User: A tyrosine flanked by histidines and tryptophans marks the binding site on this S-protein homolog from Solanoideae. How does a 74-residue minibinder meet it?

Target: MSLIKRFCILLTTLYFVNFFPATHGLSYELHIVNDLPNTDTLWYHCASGDKDFGYNKLKVGEDFHFSFSINLLFTTLYFCHFWWDKKQNVFDVFNKGLVSICSRDHTCYWKVKNEGFYAGPNLDSLQLMHEWKPE

Starting binder: QKKKKKKKKERERLRRELEEFLRENPGASREIQEMARHAIDDLIYLNNKPDPEMAARLDARAKSMLAAFRAAAQ

Folding the sequences together gives this model.
């Protein structure tokens, strides 16, 4: 076997290893959907220990979403703080205890409504998790 | 214990500086005023969170925002 063939086999092997989805079972996608009844501004701030999305606005009907991998110690946590119509609340949108609200495909939905904050595996299977608090 | 108290004291000082910015700059843009108030809310929230990496990151963001707000107000 020539050196060129050995080099090509090595490159091909490295290429396929890089395409292997080693983190698929650890990856999640989280969605936050604004389903509020009016056009008052919804502000949000979401963060974890290694990522901070900053302070942003979310228009009615918009879907803020992001993907992440959980760490081996299962300490991955995201919180979000929401402000709307002189109300606010802050809570975890993902942690070890909340994994069970996500779909089998590791998709987690949150919906922001006038009554409060709903979560579940898809937009048709949500339950109320938190209520608004005064600012 | 000693480091946690020092960090909590520094966070309290940062919160007060943001509040002072709001009092001294009533002409700042509505967006800056809202962002400053939201940063204050998060600094209050962090006093009860046990995650030191998250707290340190959010403290650093609030400090950077305050510096940017002061620059914009000049």
């Amino acid at each position: 076997m020539s050196l060129i063939k050995r080099f090509c086999i090595l490159l091909t092997t490295l290429y396929f290893v890089n395409f292997f989805p080693a983190t698929h079972g650890l990856s999640y996608e989280l969605h936050i959907v604004n389903d509020l009844p009016n056009t008052d501004t919804l502000w949000y701030h979401c963060a974890s220990g290694d990522k901070d999305f900053g302070y942003n606005k979310l228009k009615v009907g918009e879907d803020f979403h992001f993907s992440f991998s959980i760490n081996l110690l299962f300490t991955t946590l995201y919180f979000c703080h929401f402000w709307w119509d002189k109300k606010q609340n802050v809570f975890d949108v993902f942690n070890k205890g909340l994994v069970s609200i996500c779909s089998r495909d590791h998709t987690c939905y949150w919906k922001v409504k006038n009554e409060g904050f709903y979560a579940g595996p898809n937009l048709d299977s949500l339950q109320l998790m938190h209520e608004w608090k005064p600012e | 214990q000693k480091k946690k108290k020092k960090k909590k004291k520094e966070r309290e000082r940062l919160r007060r500086e943001l509040e002072e910015f709001l009092r001294e700059n009533p002409g700042a843009s509505r967006e800056i005023q809202e962002m400053a108030r939201h940063a204050i809310d998060d600094l209050i929230y962090l006093n009860n969170k046990p995650d030191p990496e998250m707290a340190a990151r959010l403290d650093a963001r609030a400090k950077s925002m305050l510096a940017a707000f002061r620059a914009a107000a000049q």

Reply: All structures and binding outcomes here are computed predictions, not laboratory measurements. The binder's second helix crosses the target's strands. Binder H38 lies against that tyrosine, target Y55, and target W43 and W83, while binder D42 hydrogen-bonds to target H45, Y55 and H81. The third helix covers target F79 and the target loop from S48 to Y55. This design is the first parent sequence, replaced only when a variant comes out ahead.

User: What does M35A+H38D+D41F+Y45H do to the binder?

Reply: It comes out far behind in the prediction, with no reliable placement on the target. The substitutions all alter second-helix residues that touch target rings, including W43, W83 and F79. Stripping away nonpolar surface and putting a carboxylate among aromatics are plausible costs, but the round cannot separate them.

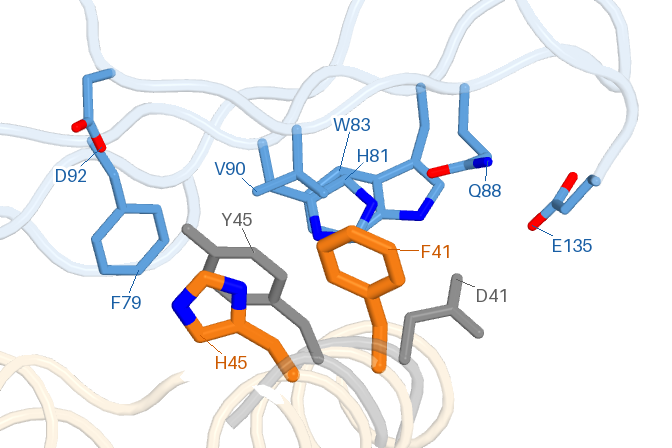
D41F+Y45H laid onto the earlier pose near target F79, W83 and V90, with old side chains gray, new ones orange and target residues blue. Each close-up shows one of several predicted models, with close polar atoms joined by dashes; the description keeps to bonds found in a majority of the models.

User: How about H38F+R61L?

Reply: This pair is predicted to diminish binding sharply. Phenylalanine cannot make binder H38's hydrogen bond to target W83, and leucine cannot make binder R61's salt bridge with target D52. The modelled complex is too uncertain to show whether either loss is responsible.

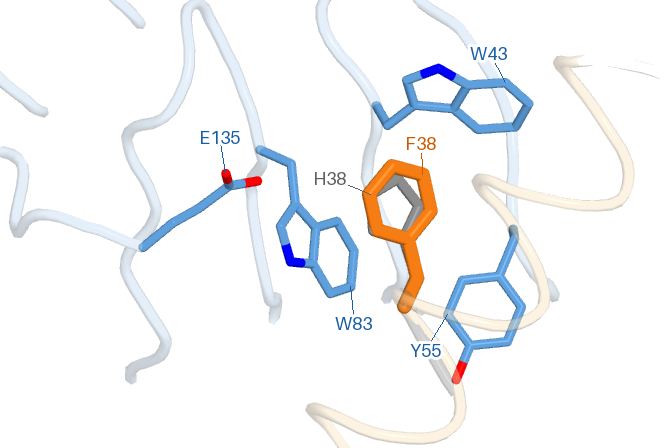
H38F beside target W43, Y55 and W83.

User: And M54I+R57K, in the third helix?

Reply: It also falls far behind in the prediction. In the parent sequence, M54 rests on target S48 and F79, and R57 hydrogen-bonds to the backbone of target G49 and D50. Both substitutions are chemically conservative, yet no dependable pose emerges to explain the drop.

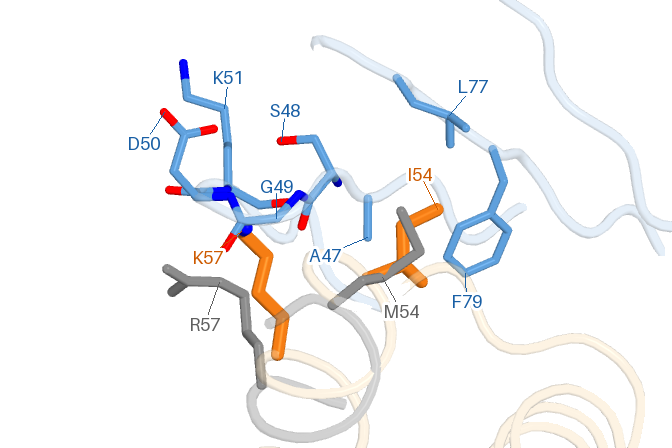
M54I+R57K laid onto the earlier pose, near target S48, G49, D50 and F79.

User: What happens with D41S+K49Y+R61S+A73L?

Reply: Predicted binding is greatly diminished. Binder S41 keeps the hydrogen bond to target W83, and binder S61 bonds to target H45 and D52, but the salt bridges to target D52 and D92 disappear. The binder shifts, and its Y45 leaves target F79. Binder position 73 stays off the interface, so the combined changes at the other positions seem the likelier cause.

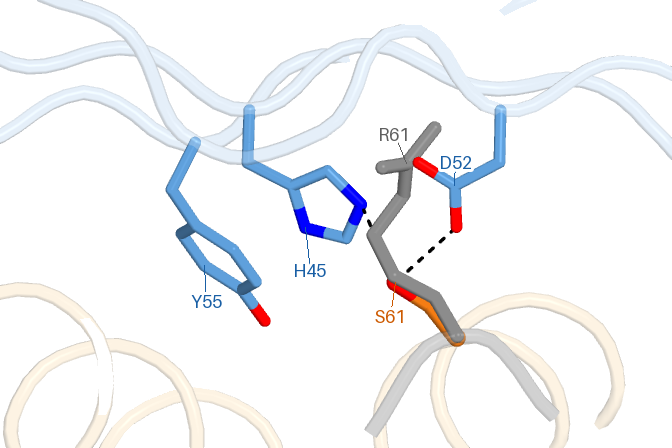
R61S near target H45, D52 and Y55, with the old binder laid onto the new pose.

User: What about H38F+E53A+M54I+R57K?

Reply: That comes out ahead in the prediction and becomes the parent sequence. Binder F38 nestles against target W43, Y55 and W83 without histidine's hydrogen bond. Binder I54 keeps methionine's partners, and binder K57 lies along target G49, D50 and K51 without arginine's backbone bonds. Binder A53 only grazes target G49, but removes an acid near an acidic loop. Elsewhere, binder M35 reaches target Y55, while binder E31 loses its salt bridge to target K57. Since M54I+R57K fares badly alone, its effect apparently depends on H38F, E53A or both.

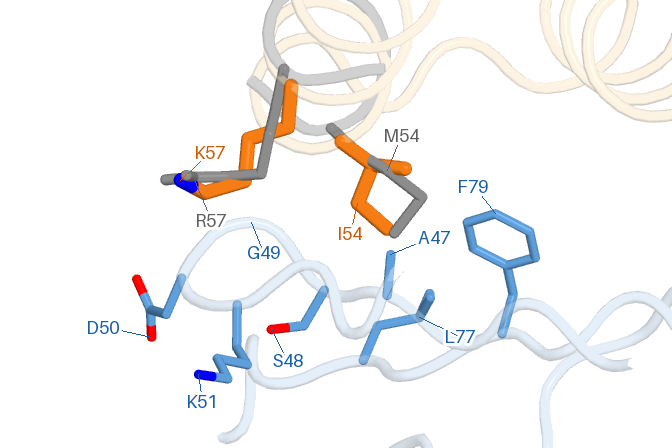
M54I+R57K beside target S48, G49, D50, K51 and F79.

User: How does Y45Q+I54W fare?

Reply: Far behind in the prediction, without a trustworthy pose. Binder Y45 and I54 both lean on target F79 in the parent sequence. Glutamine gives up a ring there, and tryptophan may be too bulky for the space beside target S48.

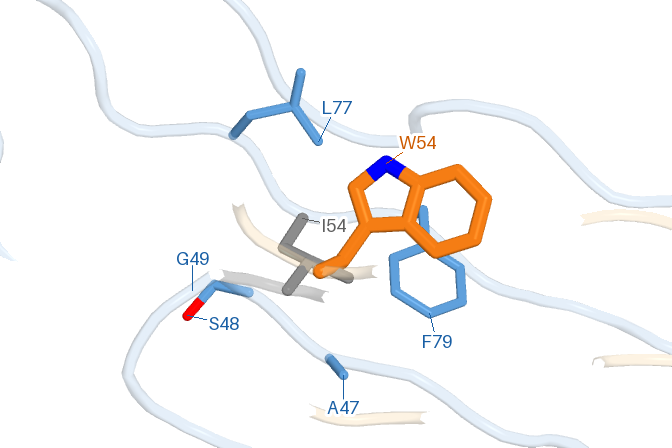
I54W near target S48, L77 and F79.

User: And M35L+I44E?

Reply: It is predicted to boost binding, and both substitutions carry forward. In the parent sequence M35 touches target Y55, whereas L35 spans target W43 and Y55, suggesting that a branched side chain fits these rings better. Binder position 44 makes no lasting contact before or after, though a contribution from it cannot be excluded.

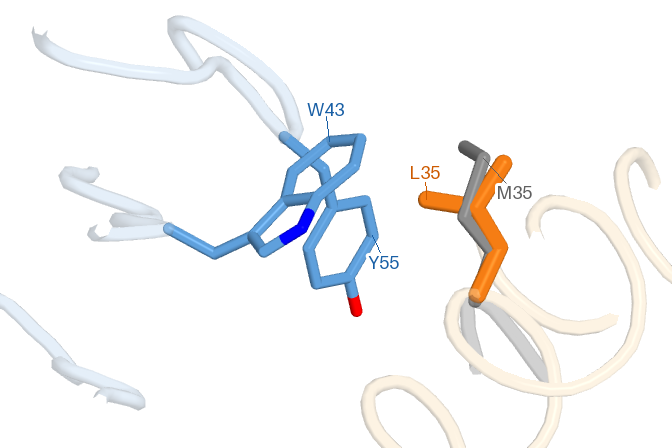
M35L against target W43 and Y55.

User: What does K4E+D41Y do?

Reply: It comes out behind in the prediction. Binder Y41 reaches target H81, Q88 and E135 but gives up aspartate's hydrogen bond and packing with target W83. That loss may outweigh both the relief of charge repulsion and a new salt bridge from binder R37 to target E135. Binder position 4 lies outside the interface.

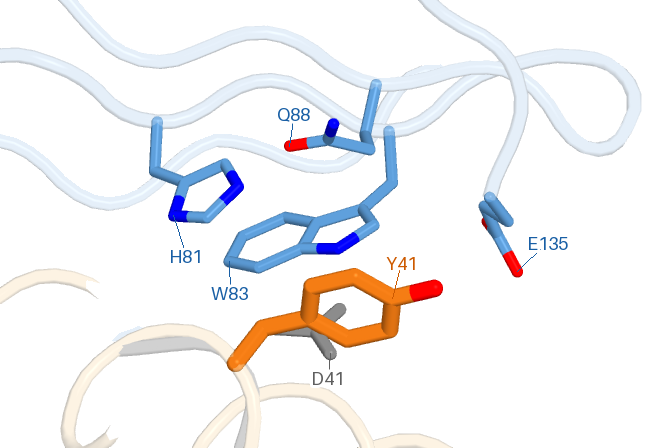
D41Y among target H81, W83, Q88 and E135.

User: What of E34S+F38Y+Y45V+R61W?

Reply: The prediction puts it far behind, and its placement is unresolved. The substitutions add a hydroxyl where binder F38 meets the target's rings, shrink the side chain over target F79 and V90, and replace the arginine paired with target D52 with a bulky indole. None can be blamed individually.

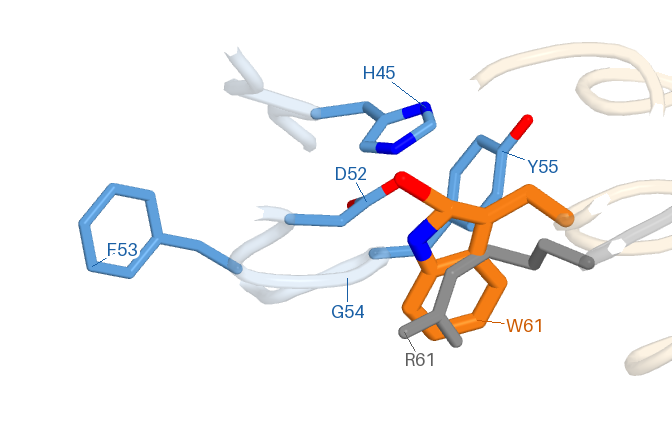
R61W near target H45, D52 and Y55.

User: And E34W+A39F+D41Q+A53T?

Reply: This set is predicted to diminish binding greatly. Yet binder W34 settles on target W43, binder F39 on target Y55 and binder T53 on target G49, while binder Q41 hydrogen-bonds to target H81 and W83. Binder R61 does leave target Y55, perhaps through crowding, but the contacts do not explain so large a drop.

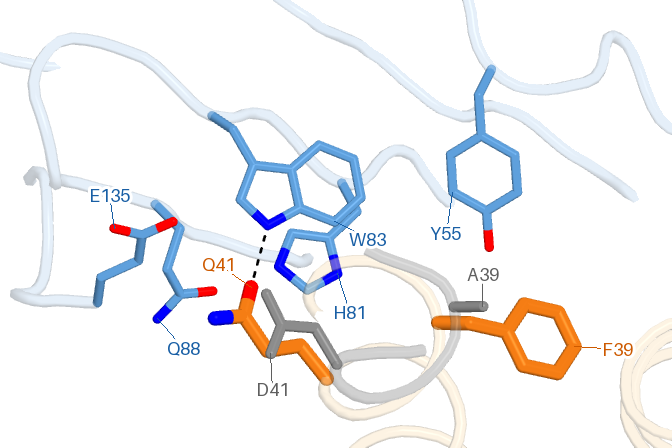
A39F+D41Q beside target Y55, H81 and W83.

User: What comes of A56E+L58N?

Reply: It comes out ahead in the prediction, giving a new parent sequence. Binder L58 rests on target H45 and F79, whereas N58 only brushes target H45, D52 and Y55. Binder position 56 stays clear of the target. Nearby contacts rearrange: binder L46 now meets target F79, binder D42 moves its packing from target Y55 to H81, and binder K57 reaches target D52. The helices may settle better, though neither substitution is tested alone.

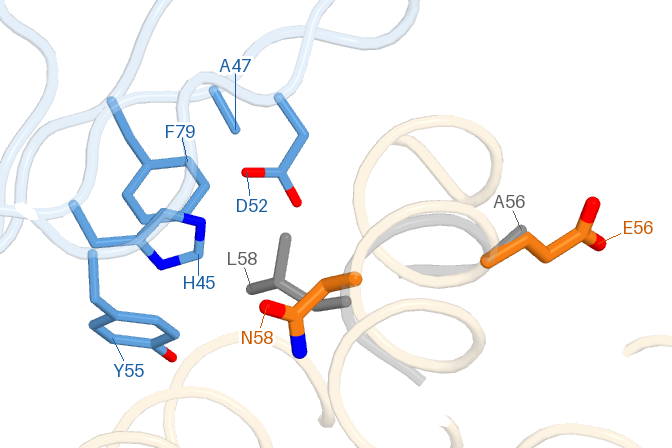
A56E+L58N with target H45, D52, Y55 and F79.

User: How about L18F+A39Q?

Reply: Predicted binding is diminished. Binder Q39 gains a hydrogen bond to target Y55, which alanine hardly reaches. However, binder D42 stops packing against target H81, and binder E31's salt bridge to target K57, present again in the parent sequence, breaks. The larger Q39 may disturb its neighbours, or F18 may act indirectly from the binder's first helix.

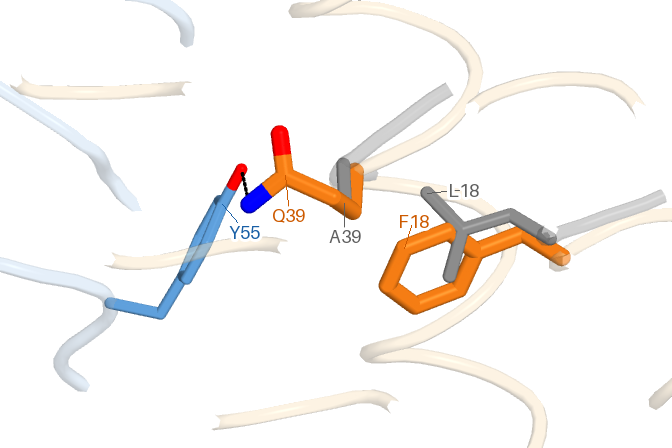
L18F+A39Q with target Y55.

User: And F38Y+A39M+D42R+R61M?

Reply: It lands far behind in the prediction, with no credible docking arrangement. D42R is a natural suspect, since it puts a long cation where a short acid hydrogen-bonds to target H45, Y55 and H81. The other substitutions also border target Y55, however, and could share the cost.

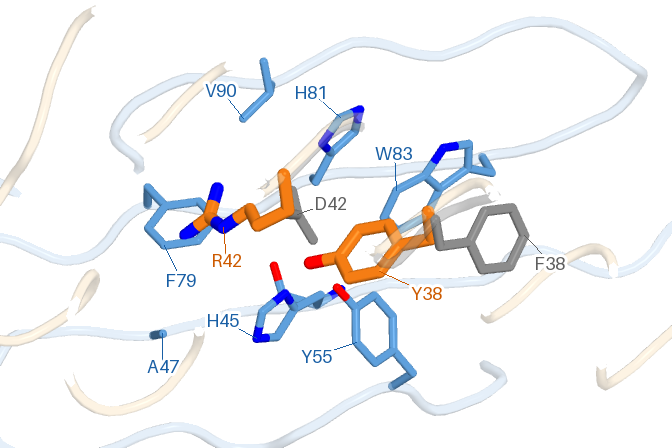
F38Y+D42R laid onto the earlier pose, near target H45, Y55, H81 and W83.

User: What does L46D+K49Q do?

Reply: It is predicted to diminish binding severely. Binder D46 loses leucine's contact with target F79. In the binder's loop, Q49 skims target L77 and F79 instead of pairing with target D92 as lysine does. Replacing a hydrophobic partner of that phenyl ring with a charge is plausibly costly.

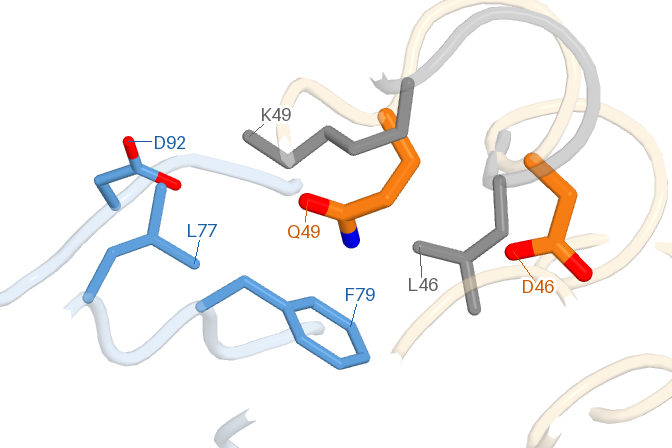
L46D+K49Q near target L77, F79 and D92.

User: What about F38M+D42E+Y45S+K49R?

Reply: That trails far behind in the prediction. Binder M38 keeps the same aromatic neighbours, but binder E42 loses the hydrogen bond to target H81. Binder S45 gives up tyrosine's cover of target F79 and V90, and binder R49 moves there, away from target D92. An overlong acid and a missing ring could both matter.

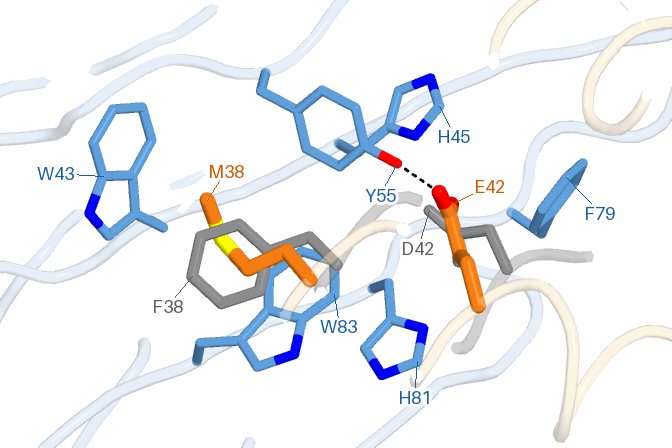
F38M+D42E among target W43, H45, Y55, H81 and W83.

User: And R30K+R61L?

Reply: It comes out about level in the prediction, so the parent sequence stays. Binder L61 still touches target Y55 but loses arginine's salt bridge and backbone hydrogen bond with target D52. Binder position 30 has no stable contact either way. Those polar links appear dispensable here, even though R61L belongs to a pair that fares badly on the starting design.

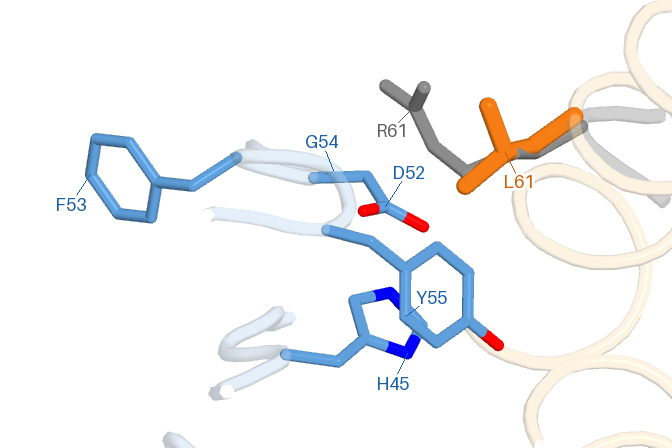
R61L beside target D52, G54 and Y55.

User: How does F38H+A39G+K49R+N58S fare?

Reply: Binding is predicted to diminish steeply, and the contacts do not show why. Binder H38 regains its hydrogen bond to target W83, binder R49 keeps the bridge to target D92, and binder S58 bonds to target D52. Glycine at binder position 39 might destabilize the second helix, but that is only an inference.

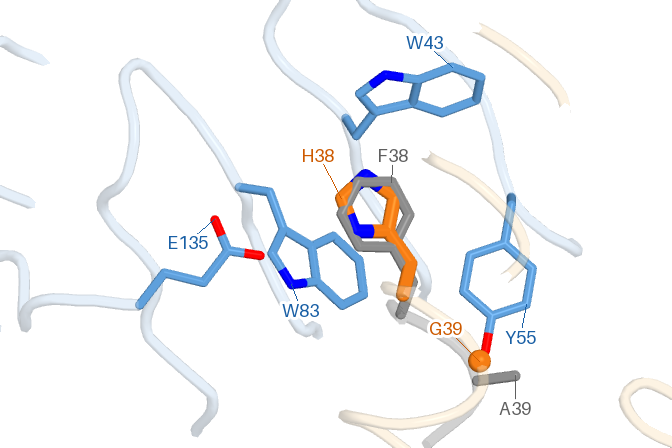
F38H+A39G near target W43, Y55 and W83.

User: And F38H+K49A?

Reply: Predicted binding is essentially unchanged, and the parent sequence is kept. Binder H38 holds the same ring contacts and hydrogen-bonds to target W83, while binder A49 loses the bridge to target D92. Either both substitutions are tolerated or they offset each other, which suggests that F38H alone does not explain the previous round.

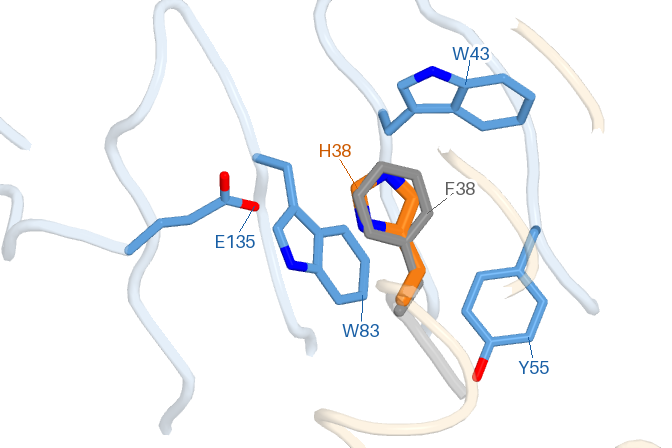
F38H against target W43, Y55 and W83.

User: Which design is best overall?

Reply: The one carrying M35L+H38F+I44E+E53A+M54I+A56E+R57K+L58N. It comes out far ahead of the start in the prediction, with a confidently modelled interface.

Final binder: QKKKKKKKKERERLRRELEEFLRENPGASREIQELARFAIDDLEYLNNKPDPAIAEKNDARAKSMLAAFRAAAQ

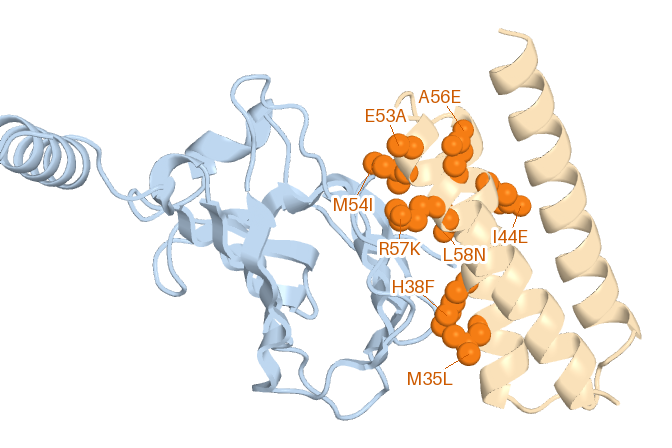
The final complex, with the target pale blue, the binder pale orange and side chains that differ from the start as orange spheres.

User: What does this target want from a binder?

Reply: The predictions favor close coverage of its aromatic surface, although every round combines substitutions, so individual preferences are inferred. On the binder, that means leucine at 35 and phenylalanine or perhaps histidine at 38, facing the cluster of target W43, Y55 and W83. Binder Y45, L46 and I54 supply nonpolar cover for target F79, and binder M65 for target Y55.

They also favor short acids in the second helix: binder D42 for target H45, Y55 and H81, and binder D41 for target W83. Alanine suits binder position 39, and asparagine works at 58. The salt bridges from binder K49 and R61 look more negotiable in the final design.

The predictions argue against bulky residues at binder positions 39, 41 and 54, glycine at 39, longer side chains at 42, losing the tyrosine at 45, and charge at 46. Extra contacts alone do not guarantee better predicted binding.